# Fitting a Nanobody to an Aromatic Patch Ringed by Charge

Some protein surfaces ask a binder for two things at once. This one, on the YdhG-like domain-containing protein from Methanobacterium, has aromatic and greasy side chains in its strands, with acidic and basic residues close by. A binder has to cover the first group without mishandling the second. The binder here is a nanobody, changed a few residues at a time. All structures and outcomes below come from computer prediction; none has been measured in a laboratory.

Target sequence: MKKTTRTQGKSGQHLKKREGESAVMAKIAEMPGHYRAMGERLHDLIKANTPVLSPRTWYGMPAYAKDGKVICFFRGDKNERYMTMGFSENANLDEGNMWPSSFALKELTAVEEKKIAELVKKAVS

Starting nanobody: QVQLQESGGGLVQPGGSLRLSCAASGTISFLRELGWYRQAPGKERELVASIYMGRYTAYAESVEGRFTISRDNVKNTLYLQMNSLKPEDTAMYYCRDFDTKSWGQGTQVTVSS

Folding the sequences together gives this model.
């Protein structure tokens, strides 16, 4: 049994949390309140639509990886007027001569959620 | 095919500083993840620092607070500023585009009193 740096964290009583998911949820919890709610929803949306992706932290951000390569990530910093949701070069989004690499995200309505769900599914395809 | 060339290594006393450079032969996409690795004699290569989009940075615990990675998109060059150098920082240093599988020749850093 290896000694981990993940000691008795706040979610230690939730034994179903994956180690990578715990780390992501901790980063989301550090976000200011409006961004925290959006981050929680983004996490659920990504998990539901792209179960092949494994959550992890990446550069201190919630991120989602396939085969060890980050596909998408998001950040919400108190000093920024919007969240950033981004896609790495490992995301399979290439289309013609122009495709999205990141979004400024102010709100999550059904419109944004549908678009994001479609993008993350395409990114892993 | 963009090639990366390391330079700036040398011999330095403990507590000293060096700045490593990694010049690219052509334009590297702003979206590339780039990094510095090092390999000490008899040890495996280890990631020392990485940078994404010229602003998101990560460091090995052993160098955090002493080393700074940065990227100059105009000069197409990646840097590693190494301060407060210690003998255990002695290694061959390599830069890498995380999408490639090849390694360059590296640049030797030797920290010795």
């Amino acid at each position: 049994m290896k000694k981990t740096t993940r000691t008795q964290g706040k979610s230690g009583q939730h034994l179903k949390k994956r180690e990578g998911e715990s780390a992501v949820m901790a980063k989301i919890a550090e976000m200011p309140g409006h961004y925290r709610a959006m981050g929680e929803r983004l996490h659920d949306l990504i998990k539901a639509n792209t179960p092949v992706l494994s959550p992890r932290t990446w550069y201190g951000m919630p991120a989602y990886a396939k085969d060890g390569k980050v596909i998408c990530f998001f950040r919400g910093d108190k000093n920024e007027r919007y969240m950033t949701m981004g896609f790495s070069e490992n995301a399979n989004l290439d289309e013609g001569n122009m495709w999205p690499s990141s979004f400024a995200l102010k709100e999550l309505t059904a419109v944004e959620e549908k678009k994001i769900a479609e993008l993350v599914k395409k990114a892993v395809s | 095919q963009v090639q990366l060339q390391e330079s700036g290594g040398g011999l330095v006393q403990p507590g000293g500083s060096l700045r490593l450079s990694c010049a690219a032969s052509g334009t590297i996409s702003f979206l590339r993840e780039l990094g510095w690795y090092r390999q000490a004699p008899g040890k495996e290569r280890e990631l020392v620092a990485s940078i994404y989009m010229g602003r998101y940075t990560a460091y090995a615990e052993s160098v955090e607070g002493r080393f700074t990675i940065s990227r100059d998109n105009v000069k197409n060059t990646l840097y590693l500023q190494m301060n407060s150098l210690k003998p255990e920082d002695t290694a061959m240093y390599y830069c890498r585009d995380f999408d490639t599988k090849s390694w360059g020749q590296g640049t030797q850093v030797t920290v010795s009193s």

On the target, W58, Y59, M61 and F73 form the aromatic and greasy part. R75 brings positive charge, E80 and E89 negative. In the starting model, the nanobody's Y52 and Y56 (CDR2) cover much of the first group, while S29, L31 and R32 (CDR1) meet E89. Each design below is compared with the working design, the best so far.

## R32Y/Y56R

R32 in CDR1 forms a salt bridge with target E89. Y56 in CDR2 packs against target Y59, M61 and R75. The substitutions make the first aromatic and the second positively charged.

For R32Y/Y56R, the predicted affinity change is a loss. The model finds no trustworthy placement for either new side chain. A likely reason is charge: the E89 partner is gone, and an arginine now sits where R75 would repel it. The working design is unchanged.

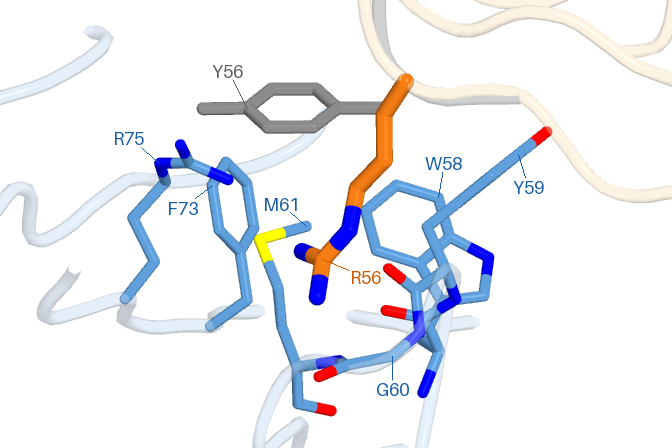
Close-up of Y56R (old side chain gray, new one orange) near target residues Y59, M61 and R75 (blue). Each close-up shows one of several predicted models, with close polar atoms joined by dashes; the description keeps to bonds found in a majority of the models.

## R32H/E33D/A58S

Here R32 is replaced again, along with its neighbor E33, which packs on target W58 and Y59 and hydrogen-bonds to Y59. A58, in CDR2, also rests on Y59.

Relative to the working design, the predicted affinity of this binder for the target is lowered. No reliable contacts emerge for the three replacements. Aspartate keeps the charge of glutamate but is shorter, so it may reach Y59 less well; the three effects can't be separated.

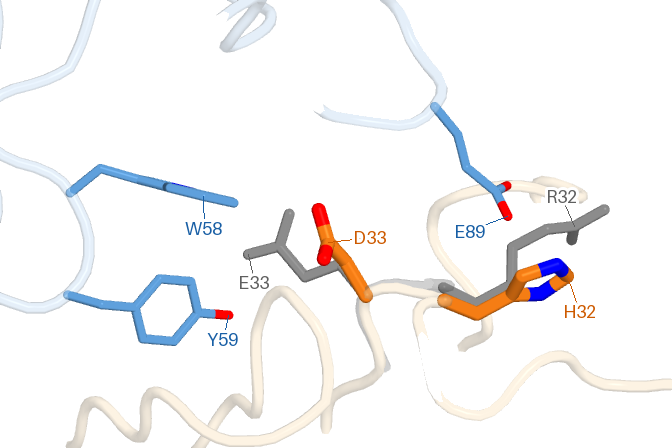
Close-up of E33D and R32H near target residues W58, Y59 and E89.

## L31R/Y52V

L31 in CDR1 packs on target E89 and S101. Y52 in CDR2 lies against W58, Y59 and F73, the heart of the aromatic patch. One substitution adds charge, and the other trades an aromatic ring for a small branched side chain.

L31R/Y52V appears detrimental to binding in the model, which can't settle either residue. Valine offers much less surface to three aromatic neighbors, which probably matters, though L31R may share the blame.

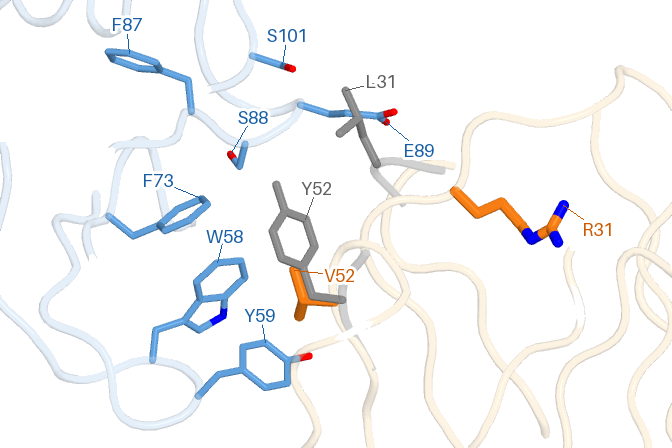
Close-up of Y52V and L31R near target residues W58, Y59, F73 and E89.

## S50F/Y52R/Y56F

All three positions are in CDR2. S50 hydrogen-bonds to target Y59, Y52 covers W58, Y59 and F73, and Y56 packs on Y59, M61 and R75. Phenylalanine at 56 keeps the ring and drops only the hydroxyl.

The expected affinity change for S50F/Y52R/Y56F is a loss, with no dependable pose for the new residues. Phenylalanine at 50 can't make the serine's hydrogen bond, which may contribute. Whether Y56F does harm by itself remains open.

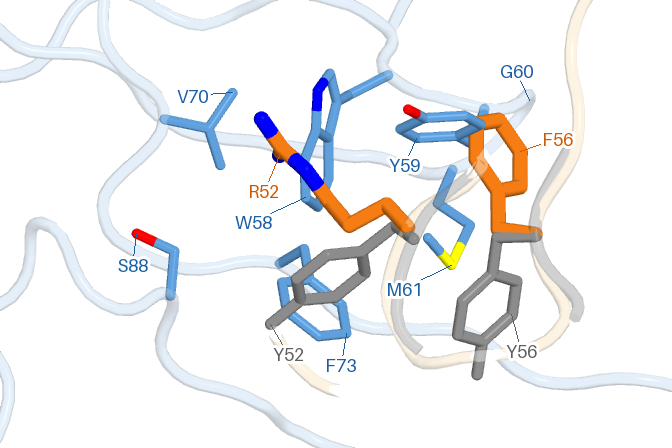
Close-up of Y52R and Y56F near target residues W58, Y59, M61 and F73.

## R32S/Y52G

This design shortens R32, the salt-bridge partner of target E89, to serine, and strips Y52, which packs on W58, Y59 and F73, down to glycine.

Next to the working design, its computed affinity is lowered, and the interface is not confidently modelled. Glycine has no side chain to cover the aromatic patch, and serine has no charge to offer E89. Either loss could be enough.

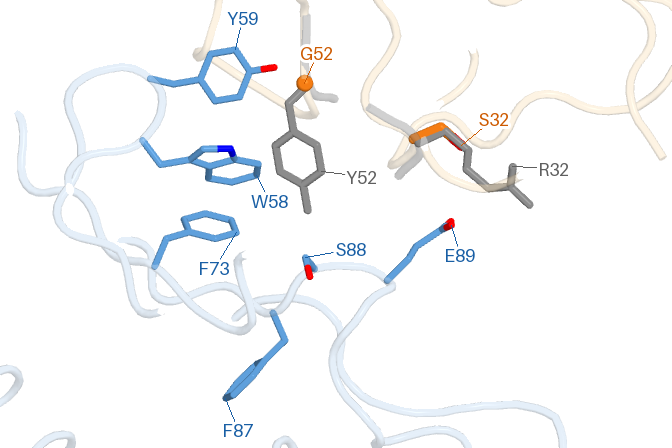
Close-up of Y52G and R32S near target residues W58, Y59, F73 and E89.

## Y56H/T57S

Y56 still packs on target Y59, M61 and R75, and its neighbor T57 only grazes Y59. Histidine is a smaller, more polar ring than tyrosine; serine is threonine without its methyl group.

Y56H/T57S appears detrimental to predicted binding, and neither residue gets a convincing position. Since T57 contributes so little, the smaller ring at 56 is the likelier cause, but the pair was not split.

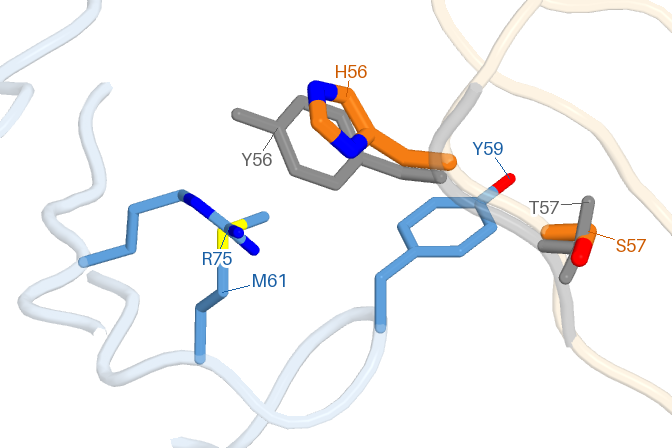
Close-up of Y56H and T57S near target residues Y59, M61 and R75.

## L31P/I51V/Y56K

L31 packs on target E89 and S101, I51 lightly touches Y59, and Y56 packs on Y59, M61 and R75. The replacements are a rigid proline, a slightly smaller valine and a positively charged lysine.

With L31P/I51V/Y56K, the modelled affinity shows a loss, and the new contacts can't be read with confidence. As with arginine at 56, lysine brings positive charge toward R75, a plausible part of the problem.

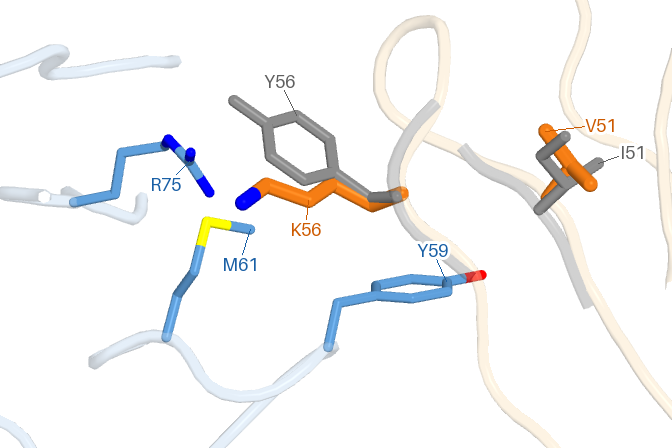
Close-up of Y56K and I51V near target residues Y59, M61 and R75.

## I51T/D99R

I51 brushes target Y59. D99, in CDR3, sits near E89, negative beside negative. Threonine makes position 51 more polar, and arginine reverses the charge at 99.

Set against the working design, the predicted affinity is raised, so T51 and R99 are carried forward. R99 now packs on E89, and T51 still only brushes Y59. The pose shifts, costing S29 its hydrogen bond to E89, L31 its packing there and E33 its packing on W58. Replacing repulsion with attraction at E89 probably helps, although the two substitutions were made together.

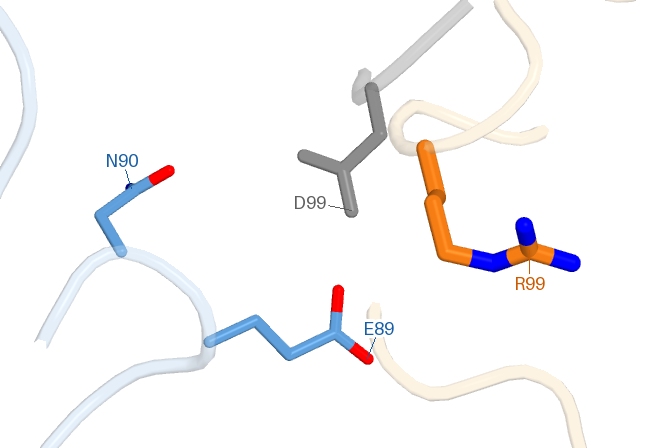
Close-up of D99R near target residues E89 and N90.

## T51I/M53R

T51 returns to the original isoleucine, and M53, a CDR2 residue with no steady target contact, becomes arginine.

T51I/M53R appears strongly detrimental to binding, by prediction. No confident arrangement is found for either residue. The contacts don't say which substitution is responsible; one possibility is that another arginine is unwelcome while R32 and R99 already share E89.

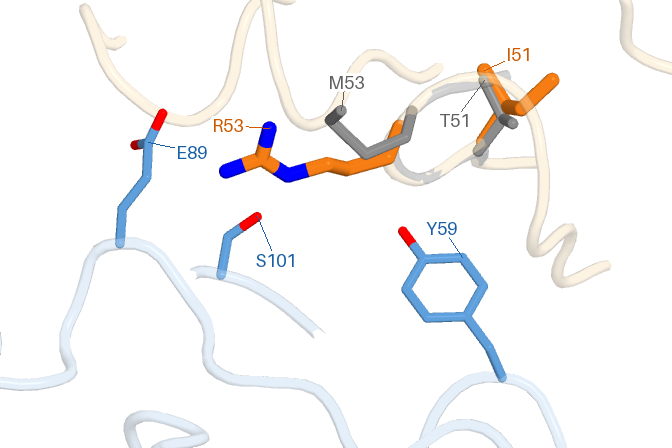
Close-up of M53R and T51I near target residues Y59, E89 and S101.

## S50N/Y56A/T57N

In the shifted pose, S50 both hydrogen-bonds to and packs on target Y59, and Y56 reaches F73 as well as Y59, M61 and R75. T57 barely meets Y59.

For S50N/Y56A/T57N, the predicted affinity change is a large loss, with the new interface left unresolved. Alanine removes the whole tyrosine ring from a patch that it covers broadly, a probable contributor among three changes.

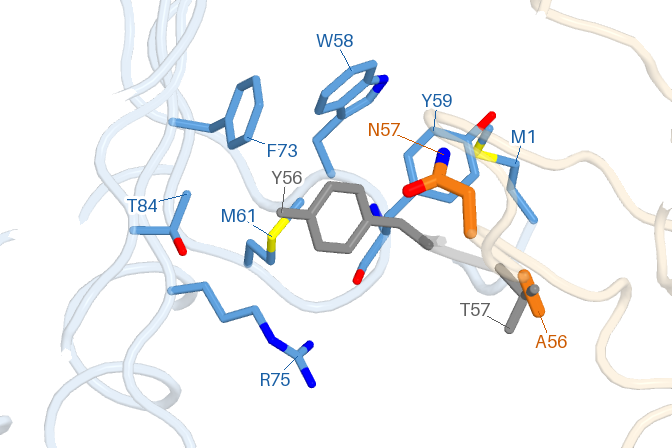
Close-up of Y56A and T57N near target residues Y59, M61, F73 and R75.

## Y56I/A58L/Y59E

Y56 packs on target Y59, M61, F73 and R75, and A58 packs on Y59. The nanobody's own Y59 has no steady contact. The new residues are greasy at 56 and 58 and acidic at 59.

Compared with the working design, the computed affinity is greatly lowered, and no clear pose emerges. Isoleucine is greasy but lacks the flat aromatic ring, and leucine may be too bulky where alanine fitted. The data don't rank these causes.

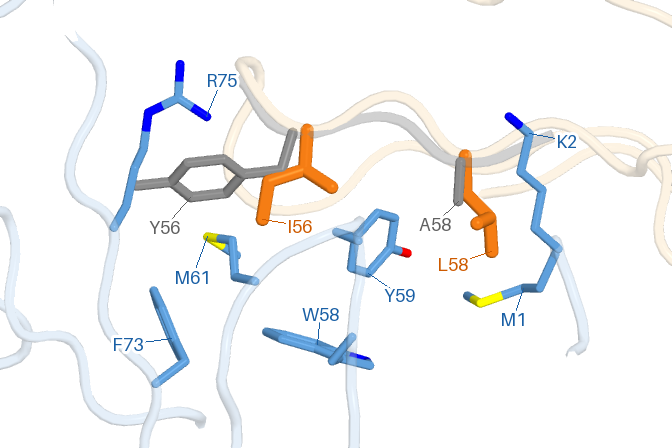
Close-up of Y56I and A58L near target residues W58, Y59, M61 and F73.

## A58G/Y59E

The acidic residue at 59 is tried again, now beside glycine at 58 and with Y56 intact. As before, A58 packs on target Y59, while the nanobody's Y59 touches nothing steadily.

A58G/Y59E appears beneficial to predicted binding, and both residues join the working design. The pose moves: G58 skims target H14, L15 and Y59, E59 skims S11, G12 and L15, and the nanobody's L47 packs on L15. These new contacts are mostly light and don't fully explain the gain.

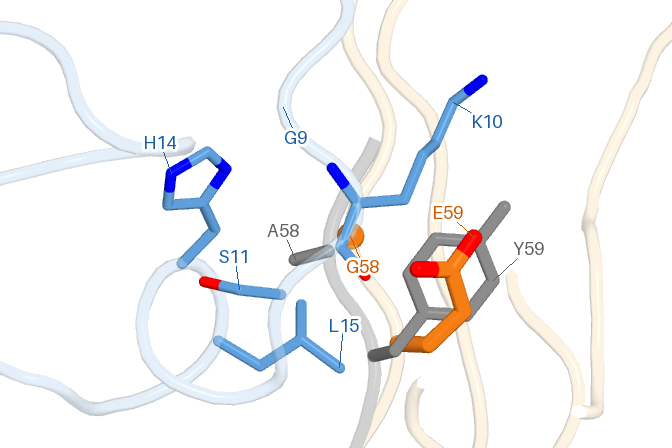
Close-up of A58G and Y59E near target residues S11, H14 and L15.

## T51V/R55L/Y56P

T51 lightly touches target Y59. R55, in CDR2, hydrogen-bonds to T84 despite lying near the like-charged R75. Y56 packs on Y59, M61, F73 and R75.

T51V/R55L/Y56P brings a large loss in expected affinity, without a believable placement for the new side chains. Leucine can't replace the arginine's hydrogen bond, and proline has no aromatic ring; both may count.

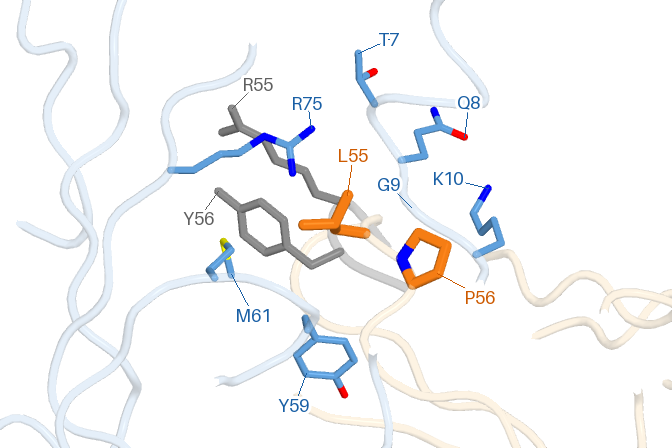
Close-up of Y56P and R55L near target residues Y59, M61 and R75.

## Y56N/E59Q

Y56 keeps its broad packing on target Y59, M61, F73 and R75, and E59 lightly touches S11, G12 and L15. Asparagine is small and polar; glutamine matches glutamate in size but is neutral.

Measured against the working design, the modelled affinity is much lowered, and the contacts are too uncertain to interpret. Losing the ring at 56 is the more obvious deficit, but E59Q can't be cleared.

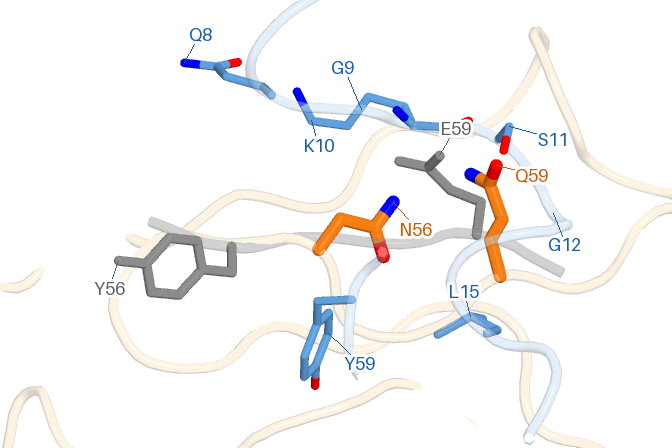
Close-up of Y56N and E59Q near target residues S11, G12, L15 and Y59.

## T51M/Y52H/E59Y

T51 grazes target Y59, Y52 packs on W58 and Y59, and E59 skims S11, G12 and L15. Position 59 goes back to its original tyrosine.

T51M/Y52H/E59Y appears highly detrimental to binding in the prediction, and none of the three settles into a confident position. Histidine presents a smaller, more polar ring to W58 and Y59, which may weaken the packing.

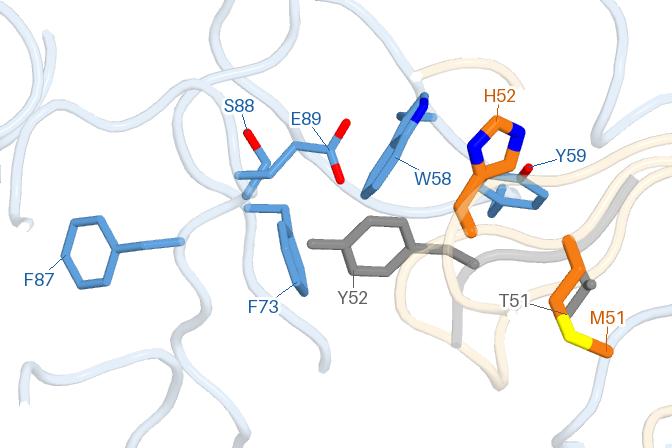
Close-up of Y52H and T51M near target residues W58, Y59, F73 and E89.

## S50Y/E59D

S50 packs on and hydrogen-bonds to target Y59, and E59 lightly meets S11, G12 and L15. Tyrosine is far larger than serine; aspartate is glutamate made shorter.

The predicted affinity change for S50Y/E59D is a large loss, again without a firm pose. Bulk at 50, a position that touches Y59 closely, is a reasonable suspect.

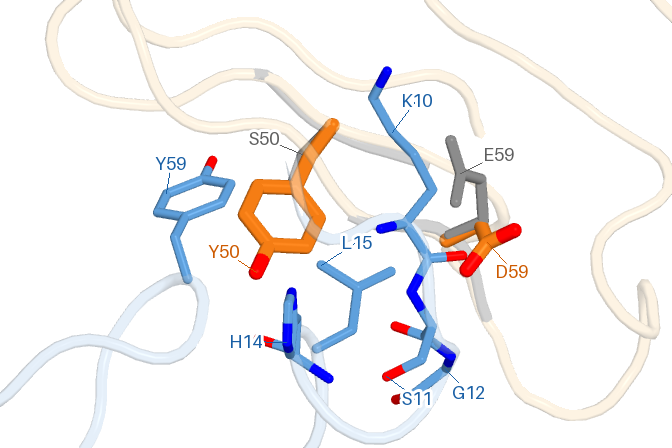
Close-up of S50Y and E59D near target residues S11, G12, L15 and Y59.

## R32T/M53R/R99D

R32 packs on target E89, M53 has no steady contact, and R99 now only grazes E89. The substitutions remove two arginines near E89, restoring the original D99, and place one at 53.

Over the working design, the predicted affinity is raised, so T32, R53 and D99 are kept. R53 forms a salt bridge with E89 and hydrogen-bonds to the backbone of F87 and S101. T32 still packs on E89, and D99 has no steady contact. In the shifted pose, Y52 also packs on E89 and R55 gains a salt bridge with E80. R53 probably matters most, but the three substitutions were tested together.

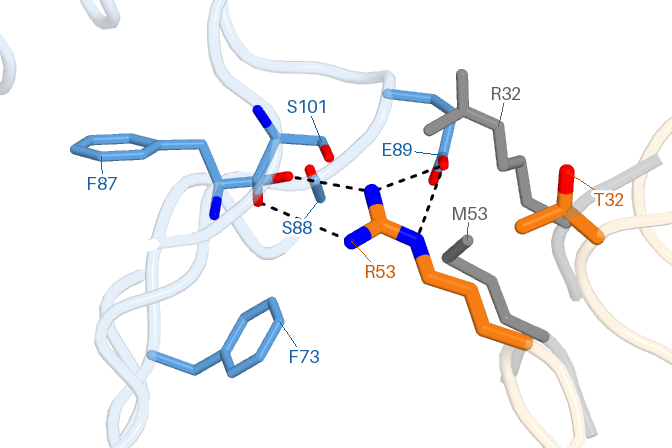
Close-up of M53R and R32T near target residues F87, S88, E89 and S101.

## The best design

This last working design is the best overall, predicted to bind far better than the start, with moderate confidence in its interface. It differs from the start by R32T, I51T, M53R, A58G and Y59E.

Final nanobody: QVQLQESGGGLVQPGGSLRLSCAASGTISFLTELGWYRQAPGKERELVASTYRGRYTGEAESVEGRFTISRDNVKNTLYLQMNSLKPEDTAMYYCRDFDTKSWGQGTQVTVSS

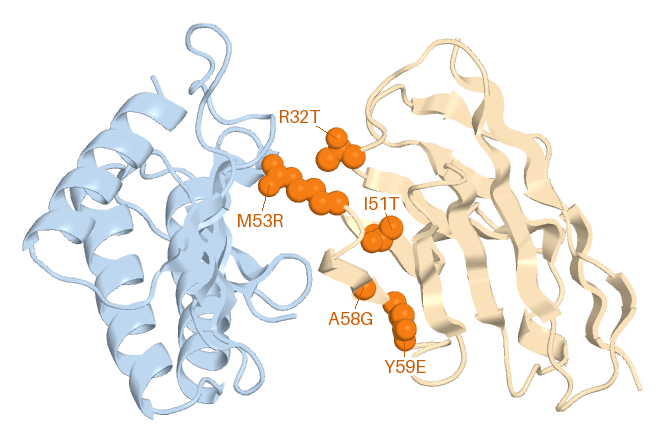
The whole final complex, with the target pale blue, the nanobody pale orange and the side chains that differ from the start as orange spheres.

## What this target wants from a binder

The predictions favor tyrosine at 52 and 56, where an aromatic ring covers target W58, Y59, M61 and F73. Every replacement tried at either position lost, though always in company, so the case is consistent rather than proven. They also favor a small serine at 50 beside Y59: phenylalanine, asparagine and tyrosine all came with losses.

Around the patch, charge needs placing with care. Arginine at 53 serves E89 in the final design, but it failed in an earlier background, so it seems to depend on its neighbors. Arginine at 55 is worth keeping for E80 and T84. Position 32 did best as threonine once R53 was present, and E33 is best left to hold Y59.

At the edge, glycine at 58 with glutamate at 59 is favored as a pair, for reasons the contacts leave partly open. What to avoid is clearer: lysine or arginine at 56 near R75, bulk at 50, and loss of the rings at 52 and 56.